The target is the DUF1642 domain-containing protein of Enterococcus faecium.

Target sequence: MNKQIDEPQKPVVPKFVAEWFEKHKRNLDYSIWEYIREWDQQDRFSDFHQWFDKEPNNPIEILIRMKDGYEVEKEPLWAIKNADGNYLTKCALWGKDGVNYSFECNPSYRLLFTDKATADAAALLVNGIVEEVAER

Starting binder sequence: NELEELEEEVEELAKEAARNPNSKKNTEKFIKLAKRAKKLKEEIESSSSSSDSEEEKEILHQVIHQLINIIFYLVEMERSKNQ

Computed backbone of the complex, before any changes:
């Protein structure tokens, strides 16, 4: 008589957890044990340490489950818009001098930044406004 | 001269960004140079004079344009990673 096995849900984790996992996945059990053993020597201000210390849903179990697949939490993206409501986009090359930029109304062509500080700096240069892009 | 120094640093960053796209070091340098360029633009525009100010404005416009082109080495690599 076969017992039904519930399909486990894939963990959804922050990017820095995925990065730690990918670095250590070949020796995951040992790496987790060593991390805990050397707790006082860890960088307590790192995002991973703070997550490991504060995650209420058993971070060790989460890391072990990631071996069977996981998804990464979406990070916000940033676009730049001018006063006319047009988006900063990358132009096609014109002649021989390289890449240029333009402001276009079609949001499908807008540049998307993963780093807000970079988007803020770019907006200063083009006199635009940074807009958070909500992805599904 | 502050404008000359900025021009040299931006040109150097353009070369490094083309060689090593999506570099965190280059992104941090871009942010720093962009802020310096904006500040210098405001100073030059506020202390207007005739021909000397126009020459400085033209040079600064070219420096800012080069900075904007550097964005494309930084953004294009980061965007393609997630999409």
């Amino acid at each position: 008589m076969n017992k039904q096995i519930d399909e486990p849900q894939k963990p959804v984790v922050p990017k820095f957890v995925a990065e730690w996992f990918e670095k250590h996945k070949r020796n995951l059990d040992y790496s987790i044990w060593e991390y805990i053993r050397e707790w006082d020597q860890q960088d307590r201000f790192s995002d991973f340490h703070q997550w490991f210390d504060k995650e209420p849903n058993n971070p060790i179990e989460i890391l072990i489950r990631m071996k069977d697949g996981y998804e990464v939490e979406k990070e916000p993206l940033w676009a730049i818009k001018n006063a006319d409501g047009n988006y900063l986009t990358k132009c096609a090359l014109w002649g021989k001098d390289g890449v240029n930029y333009s402001f276009e109304c079609n949001p499908s062509y807008r540049l998307l930044f993963t780093d807000k500080a970079t988007a803020d700096a770019a907006a200063l240069l083009v006199n635009g406004i940074v807009e958070e892009v909500a992805e599904r | 001269n502050e404008l000359e120094e900025l021009e040299e640093e931006v040109e150097e960053l353009a070369k490094e960004a083309a060689r090593n796209p999506n570099s965190k070091k280059n992104t941090e340098k871009f942010i720093k140079l962009a802020k310096r360029a904006k500040k210098l633009k405001e100073e030059i525009e506020s202390s207007s004079s005739s021909s000397d100010s126009e020459e400085e404005k033209e040079i600064l416009h070219q420096v800012i344009h080069q900075l904007i082109n550097i964005i494309f080495y930084l953004v294009e690599m980061e965007r393609s990673k997630n999409q």

The structures and binding effects described here are all computed predictions, not measurements.

## Trial 1

F30W and A34I, in the binder's second helix, are together predicted to weaken binding. In the starting design, F30 lies against the target's T118, A121 and L125, and A34 against A121 and L125. The variant cannot be placed reliably, perhaps because two larger side chains crowd this helical surface. The starting design remains the parent sequence.

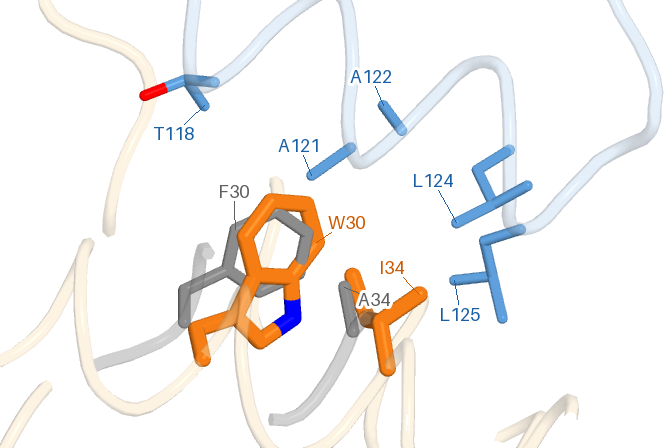
F30W and A34I near the target's T118, A121 and L125, with old side chains in gray, new ones in orange and target residues in blue. Only one of the repeated predictions is pictured each time, with dashes for its possible hydrogen bonds; the text counts only contacts that most of the models share.

## Trial 2

H65N and V75A, in the third helix, leave predicted binding about the same. H65 gives up its hydrogen bond to the target's N100, and V75 its packing against F113; the smaller replacements only graze the surface. Neither contact seems essential here, but the mutations are not kept.

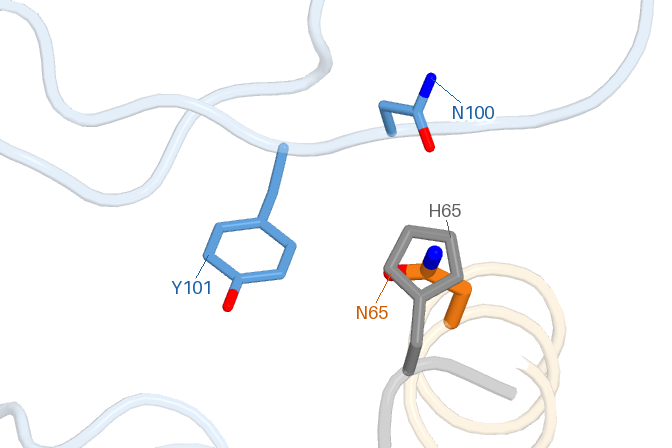
H65N beside the target's N100 and Y101.

## Trial 3

With A34I, E76D and Q83R, the binder ranks worse. Its position on the target becomes uncertain. Beforehand, E76 only brushes the target's K90 and the terminal Q83 has no lasting contact, so suspicion falls on A34I, shared with trial 1. A branched side chain may not fit where alanine meets the target's A121 and L125.

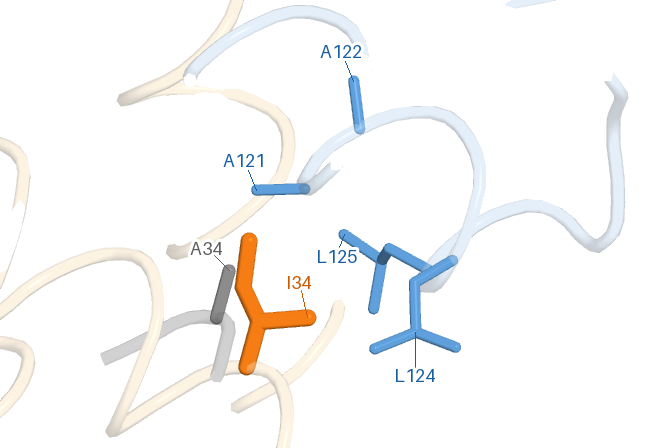
A34I facing the target's A121, L124 and L125.

## Trial 4

Combining F30I, I68V and I71D brings a large predicted loss. No dependable pose emerges. All three alter hydrophobic contacts: besides those of F30, I68 rests on the target's Y101, L125 and V126, and I71 on F113 and A122. Trimming this core while introducing a charge is plausibly costly.

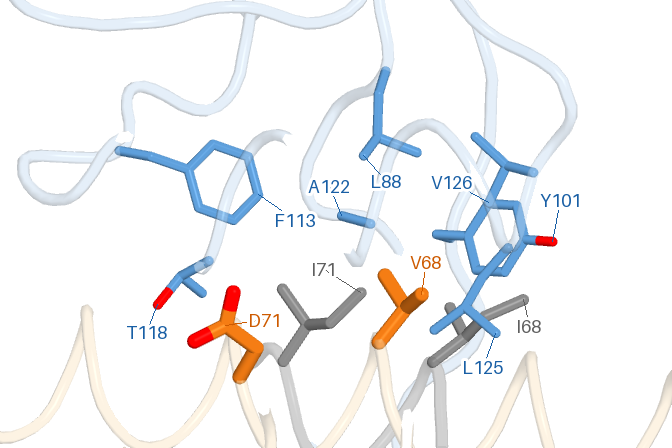
I68V and I71D among the target's Y101, F113, A122, L125 and V126.

## Trial 5

I68Y with V75K makes the binder less likely to bind, by the model. The tyrosine reaches the target's L88 and Y101 but leaves L125 and V126, while the lysine forfeits valine's contact with F113. The binder shifts, bringing its E76 near the like-charged D115 of the target. The ring may be too bulky for isoleucine's site.

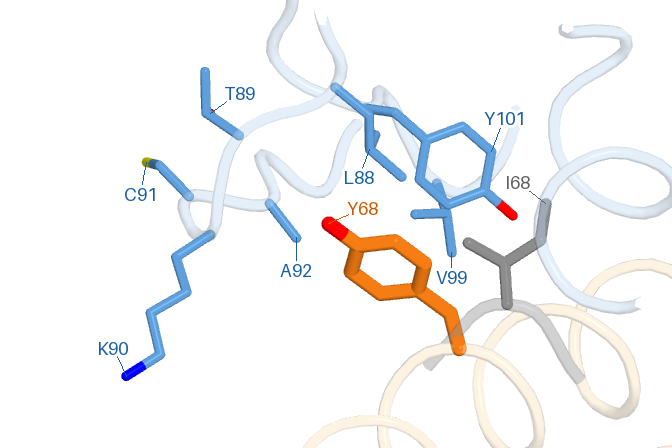
I68Y near the target's L88 and Y101.

## Trial 6

T27E, I44L and F72Q together make predicted binding much stronger. In the second helix, T27 hardly reaches the target, whereas E27 packs against and hydrogen-bonds to its T118, despite the nearby negative charge of D115. In the third, F72 covers the target's K90, V99, N100, Y101 and L111; Q72 instead bonds to the backbone of T89 and touches C91 and L111.

A polar amide may suit this exposed loop backbone better than a phenyl ring, although the gain cannot be assigned to one mutation. Position 44 stays out of the interface. Elsewhere, the binder's I71 moves from the target's F113 and A122 to T118, and E76 settles against K90. This variant becomes the parent sequence.

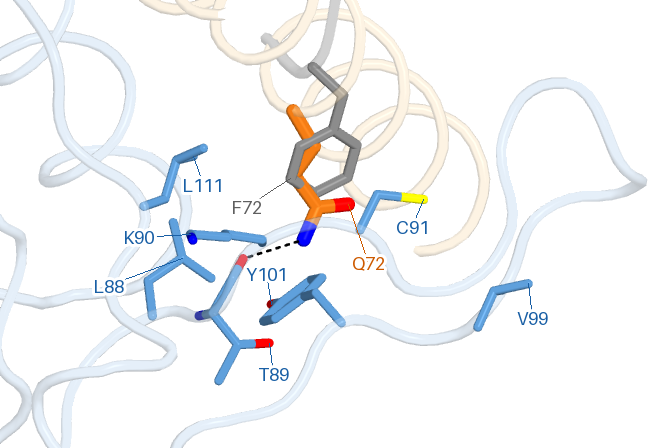
F72Q beside the target's T89, K90, C91 and L111.

## Trial 7

H65N, I71A and E78G are predicted to weaken binding. N65 keeps a hydrogen bond to the target's N100 and adds others to the backbone of V99 and Y101. However, A71 touches F113 instead of T118, glycine removes the bond from E78 to T114, and the binder's E27 loses T118. Since H65N is tolerated in trial 2, the other mutations are likelier causes.

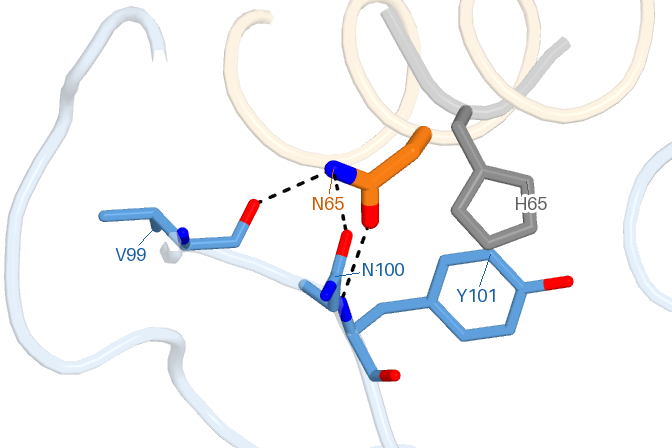
H65N against the target's V99, N100 and Y101.

## Trial 8

I64R with N69Y ranks far worse. In the parent sequence, these third-helix positions do different jobs: I64 leans on the target's L125, and N69 hydrogen-bonds to the backbone of V99. The variant has no reliable placement, so the contacts cannot show which mutation matters more.

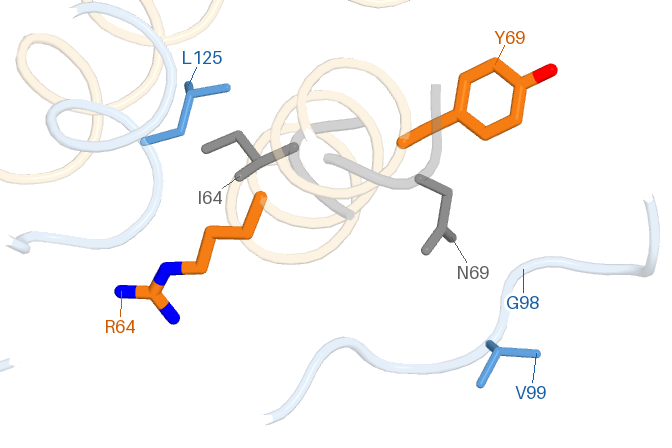
N69Y and I64R, overlaid on the parent's pose, near the target's G98, V99 and L125.

## Trial 9

Pairing I64R with I68V gives a predicted loss. R64 exchanges packing against the target's L125 for a hydrogen bond to its backbone. V68 still reaches L125 and V126, but no longer Y101 or A122. The binder shifts and its K38 loses a bond to the target's N127. A new polar contact apparently does not make up for thinner hydrophobic packing.

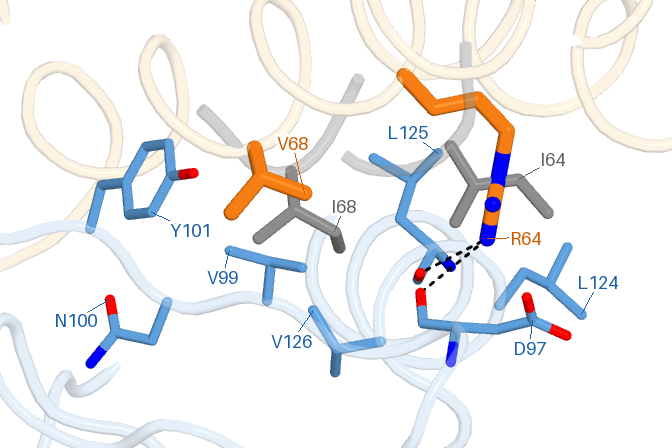
I68V and I64R near the target's Y101, L125 and V126.

## Trial 10

Predicted binding is much weaker with F30V and I31S. F30 spans the target's T118, A121, A122 and L125, whereas valine just skims A121. Serine bonds to the backbone of A117 but gives up isoleucine's packing on A117, T118 and A121. The binder's E27 and E78 also lose their hydrogen bonds. This stretch of target helix seems to need substantial nonpolar cover.

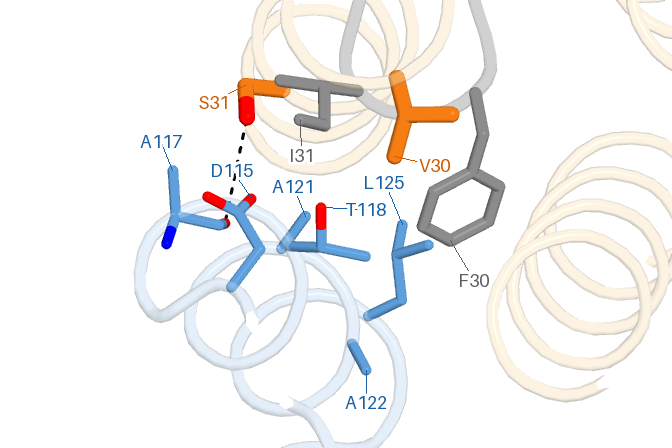
I31S and F30V opposite the target's A117, T118, A121 and L125.

## Trial 11

The binder carrying N69Q and I71A ranks worse. The longer Q69 loses the bond to the target's V99 backbone and makes only glancing contact with W94 and V99. As in trial 7, A71 touches F113 and the binder's E27 comes away from T118. The recurrence suggests that I71 helps seat both helices against T118.

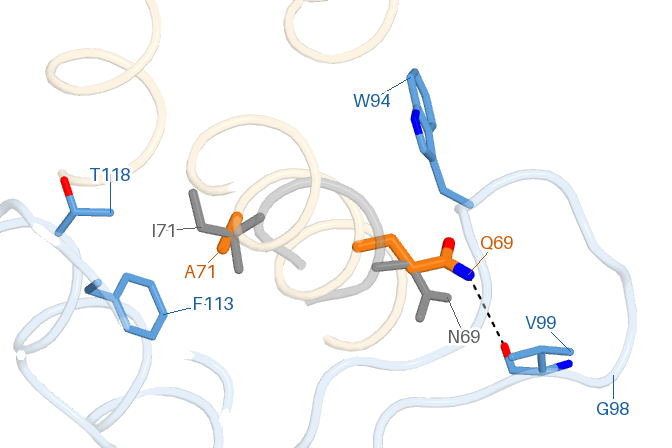
N69Q and I71A with the target's W94, V99, F113 and T118.

## Trial 12

Q66N and N69Y are predicted to strengthen binding. Y69 trades asparagine's backbone hydrogen bond for packing against the target's A92, W94 and V99, a nonpolar loop surface well suited to an aromatic ring. The binder's Q72 also gains a bond to the backbone of the target's C91.

Position 66 goes from no lasting contact to brushing V99, so tyrosine is the likelier contributor. In hindsight, this points to I64R as the liability in trial 8. Both mutations enter the parent sequence.

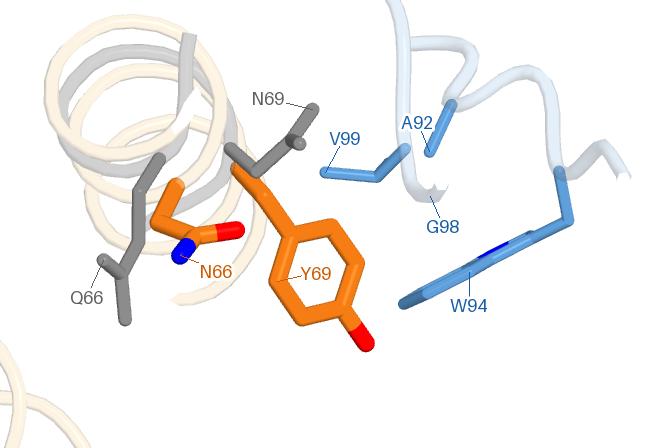
N69Y and Q66N beside the target's A92, W94 and V99.

## Trial 13

With A34E, L67R and E76Q, the binder is far less likely to bind, by the model. Its pose is left unresolved. A34 and L67 both pack against the target's L125, so the mutations put long, charged side chains on a hydrophobic patch, a probable penalty. Q76 also removes the negative charge beside the target's K90.

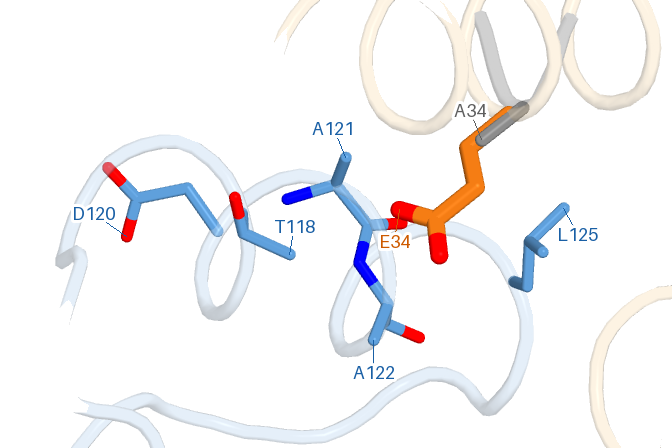
A34E, overlaid on the parent's pose, near the target's A121 and L125.

## Trial 14

H65Y, I68V and E76A weaken predicted binding. H65 hydrogen-bonds to the target's N100 and V99 backbone; tyrosine instead packs on W94 and V99, and the binder's Y69 loses W94, suggesting that the rings compete. V68 again falls short of the target's Y101 and A122, and A76 no longer reaches K90.

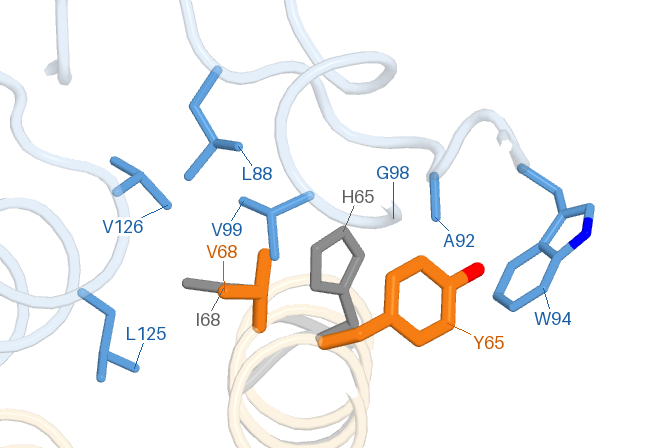
I68V and H65Y with the target's W94, V99, L125 and V126.

## Trial 15

A large predicted loss follows I68W and Q72G. The variant finds no trustworthy pose. Tryptophan probably overfills the space that I68 occupies between the target's Y101 and helix. Glycine cannot make the side-chain bonds of Q72 to the target's T89 and C91 backbone, and may also loosen the binder's helix.

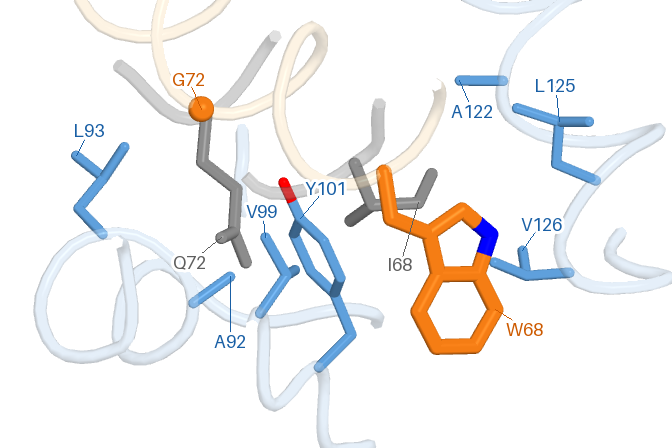
I68W and Q72G near the target's A92, Y101, L125 and V126.

## Trial 16

Q62N with L67I ranks about level with the parent sequence. The shorter N62 loses a hydrogen bond to the backbone of the target's D97, while I67 preserves leucine's packing on L125. The bond seems dispensable and the hydrophobic exchange tolerable, but neither mutation is retained.

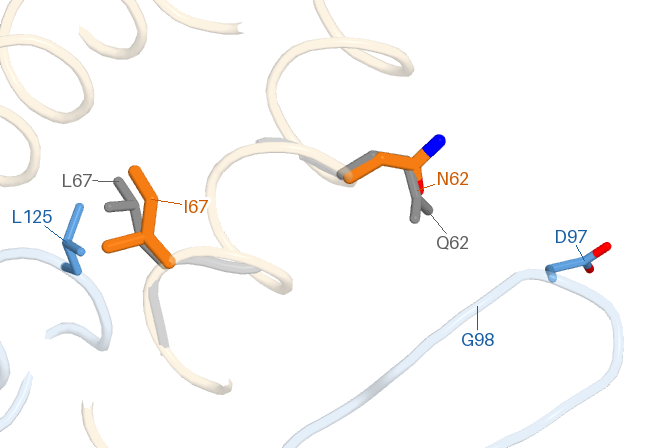
Q62N and L67I near the target's D97 and L125.

## Trial 17

F30K, I71L and E78Q make predicted binding far weaker. The binder cannot be positioned with any certainty. The mutations at 71 and 78, which contact the target's T118 and T114, are chemically modest. Replacing the ring of F30 with a charged lysine over A121, A122 and L125 is the more likely cause, though it is not tested alone.

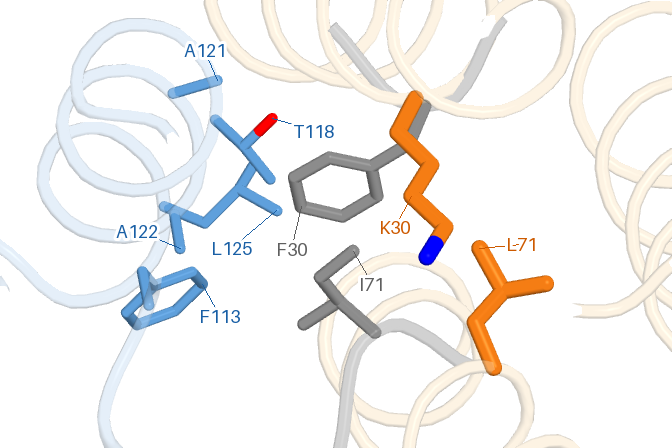
F30K and I71L, overlaid on the parent's pose, near the target's T118, A121 and L125.

## Trial 18

Q72W and E76V are predicted to weaken binding greatly. W72 packs against the target's K90, A92 and L111, but lacks glutamine's bonds to the T89 and C91 backbone. Position 76 leaves K90 for L112 and T114 as the binder shifts, and the binder's H65 loses its bonds to V99 and N100. As in trial 6, the design with glutamine at 72 fares better than the one with an aromatic ring.

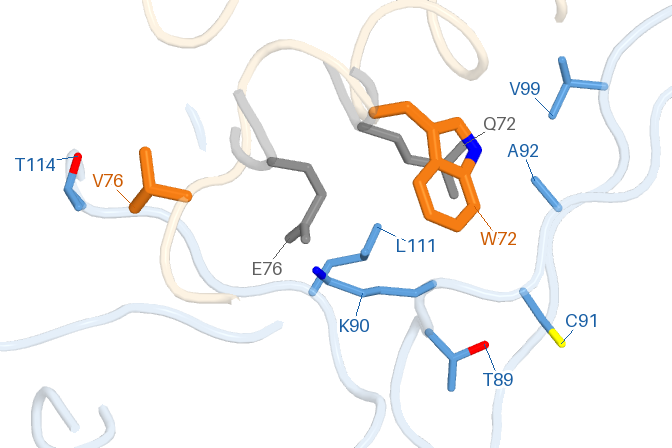
Q72W and E76V near the target's T89, K90, C91 and T114.

## Trial 19

K35I and N66V produce no appreciable change in predicted binding. Before and after, position 35 only grazes the target's L124, and position 66 its V99. Nonpolar side chains seem to add little at these margins, and the parent sequence stands.

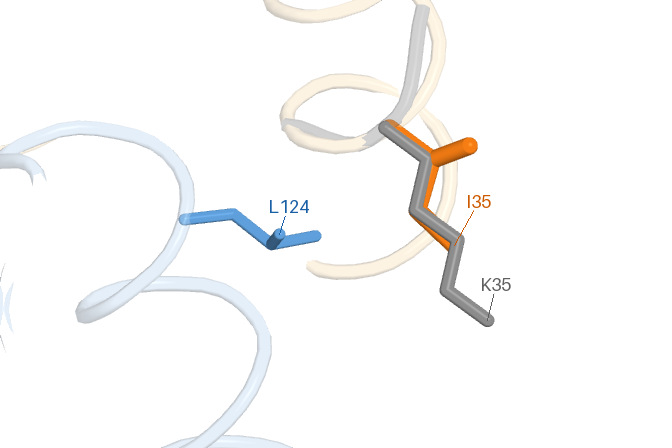
K35I beside the target's L124.

## What the predictions favor

The best design is that of trial 12, carrying T27E, I44L, Q66N, N69Y and F72Q. It ranks far better than the start, and its interface is predicted with confidence.

Final binder sequence: NELEELEEEVEELAKEAARNPNSKKNEEKFIKLAKRAKKLKEELESSSSSSDSEEEKEILHQVIHNLIYIIQYLVEMERSKNQ

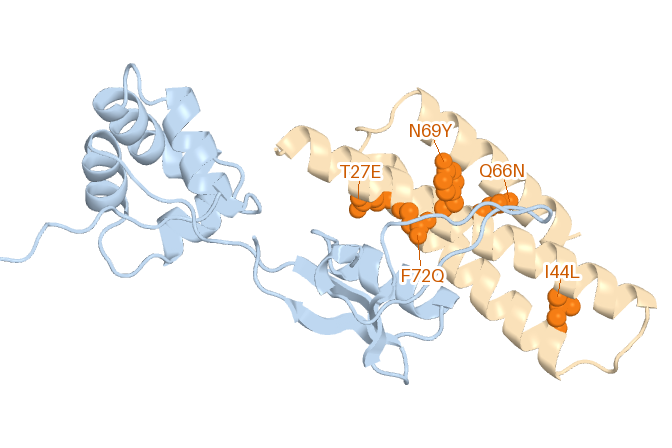
The final complex, with the target in pale blue, the binder in pale orange and side chains that differ from the start as orange spheres.

Because mutations always come in groups, preferences at single positions are inferences. The predictions favor a closely fitted hydrophobic core against the target's helix, from A117 to V126. The binder supplies an aromatic F30, a small A34, and aliphatic side chains at 31, 64, 67, 68 and 71. Size appears especially important at 68, where designs with valine, tyrosine or tryptophan all rank below those they derive from, while 67 accepts leucine or isoleucine.

The target's loops favor mixed chemistry: the binder's Y69 on A92, W94 and V99, Q72 bonding to the T89 and C91 backbone, and a polar residue such as H65 beside N100. Around the rim, the binder's E27, K38, E76 and E78 meet the target's T118, N127, K90 and T114, respectively. Binder positions 35, 62 and 66 appear permissive.

The predictions argue against charges in the core, extra bulk at 34 or 68, smaller side chains at 30, 31, 68 or 71, and an aromatic ring or glycine in place of Q72.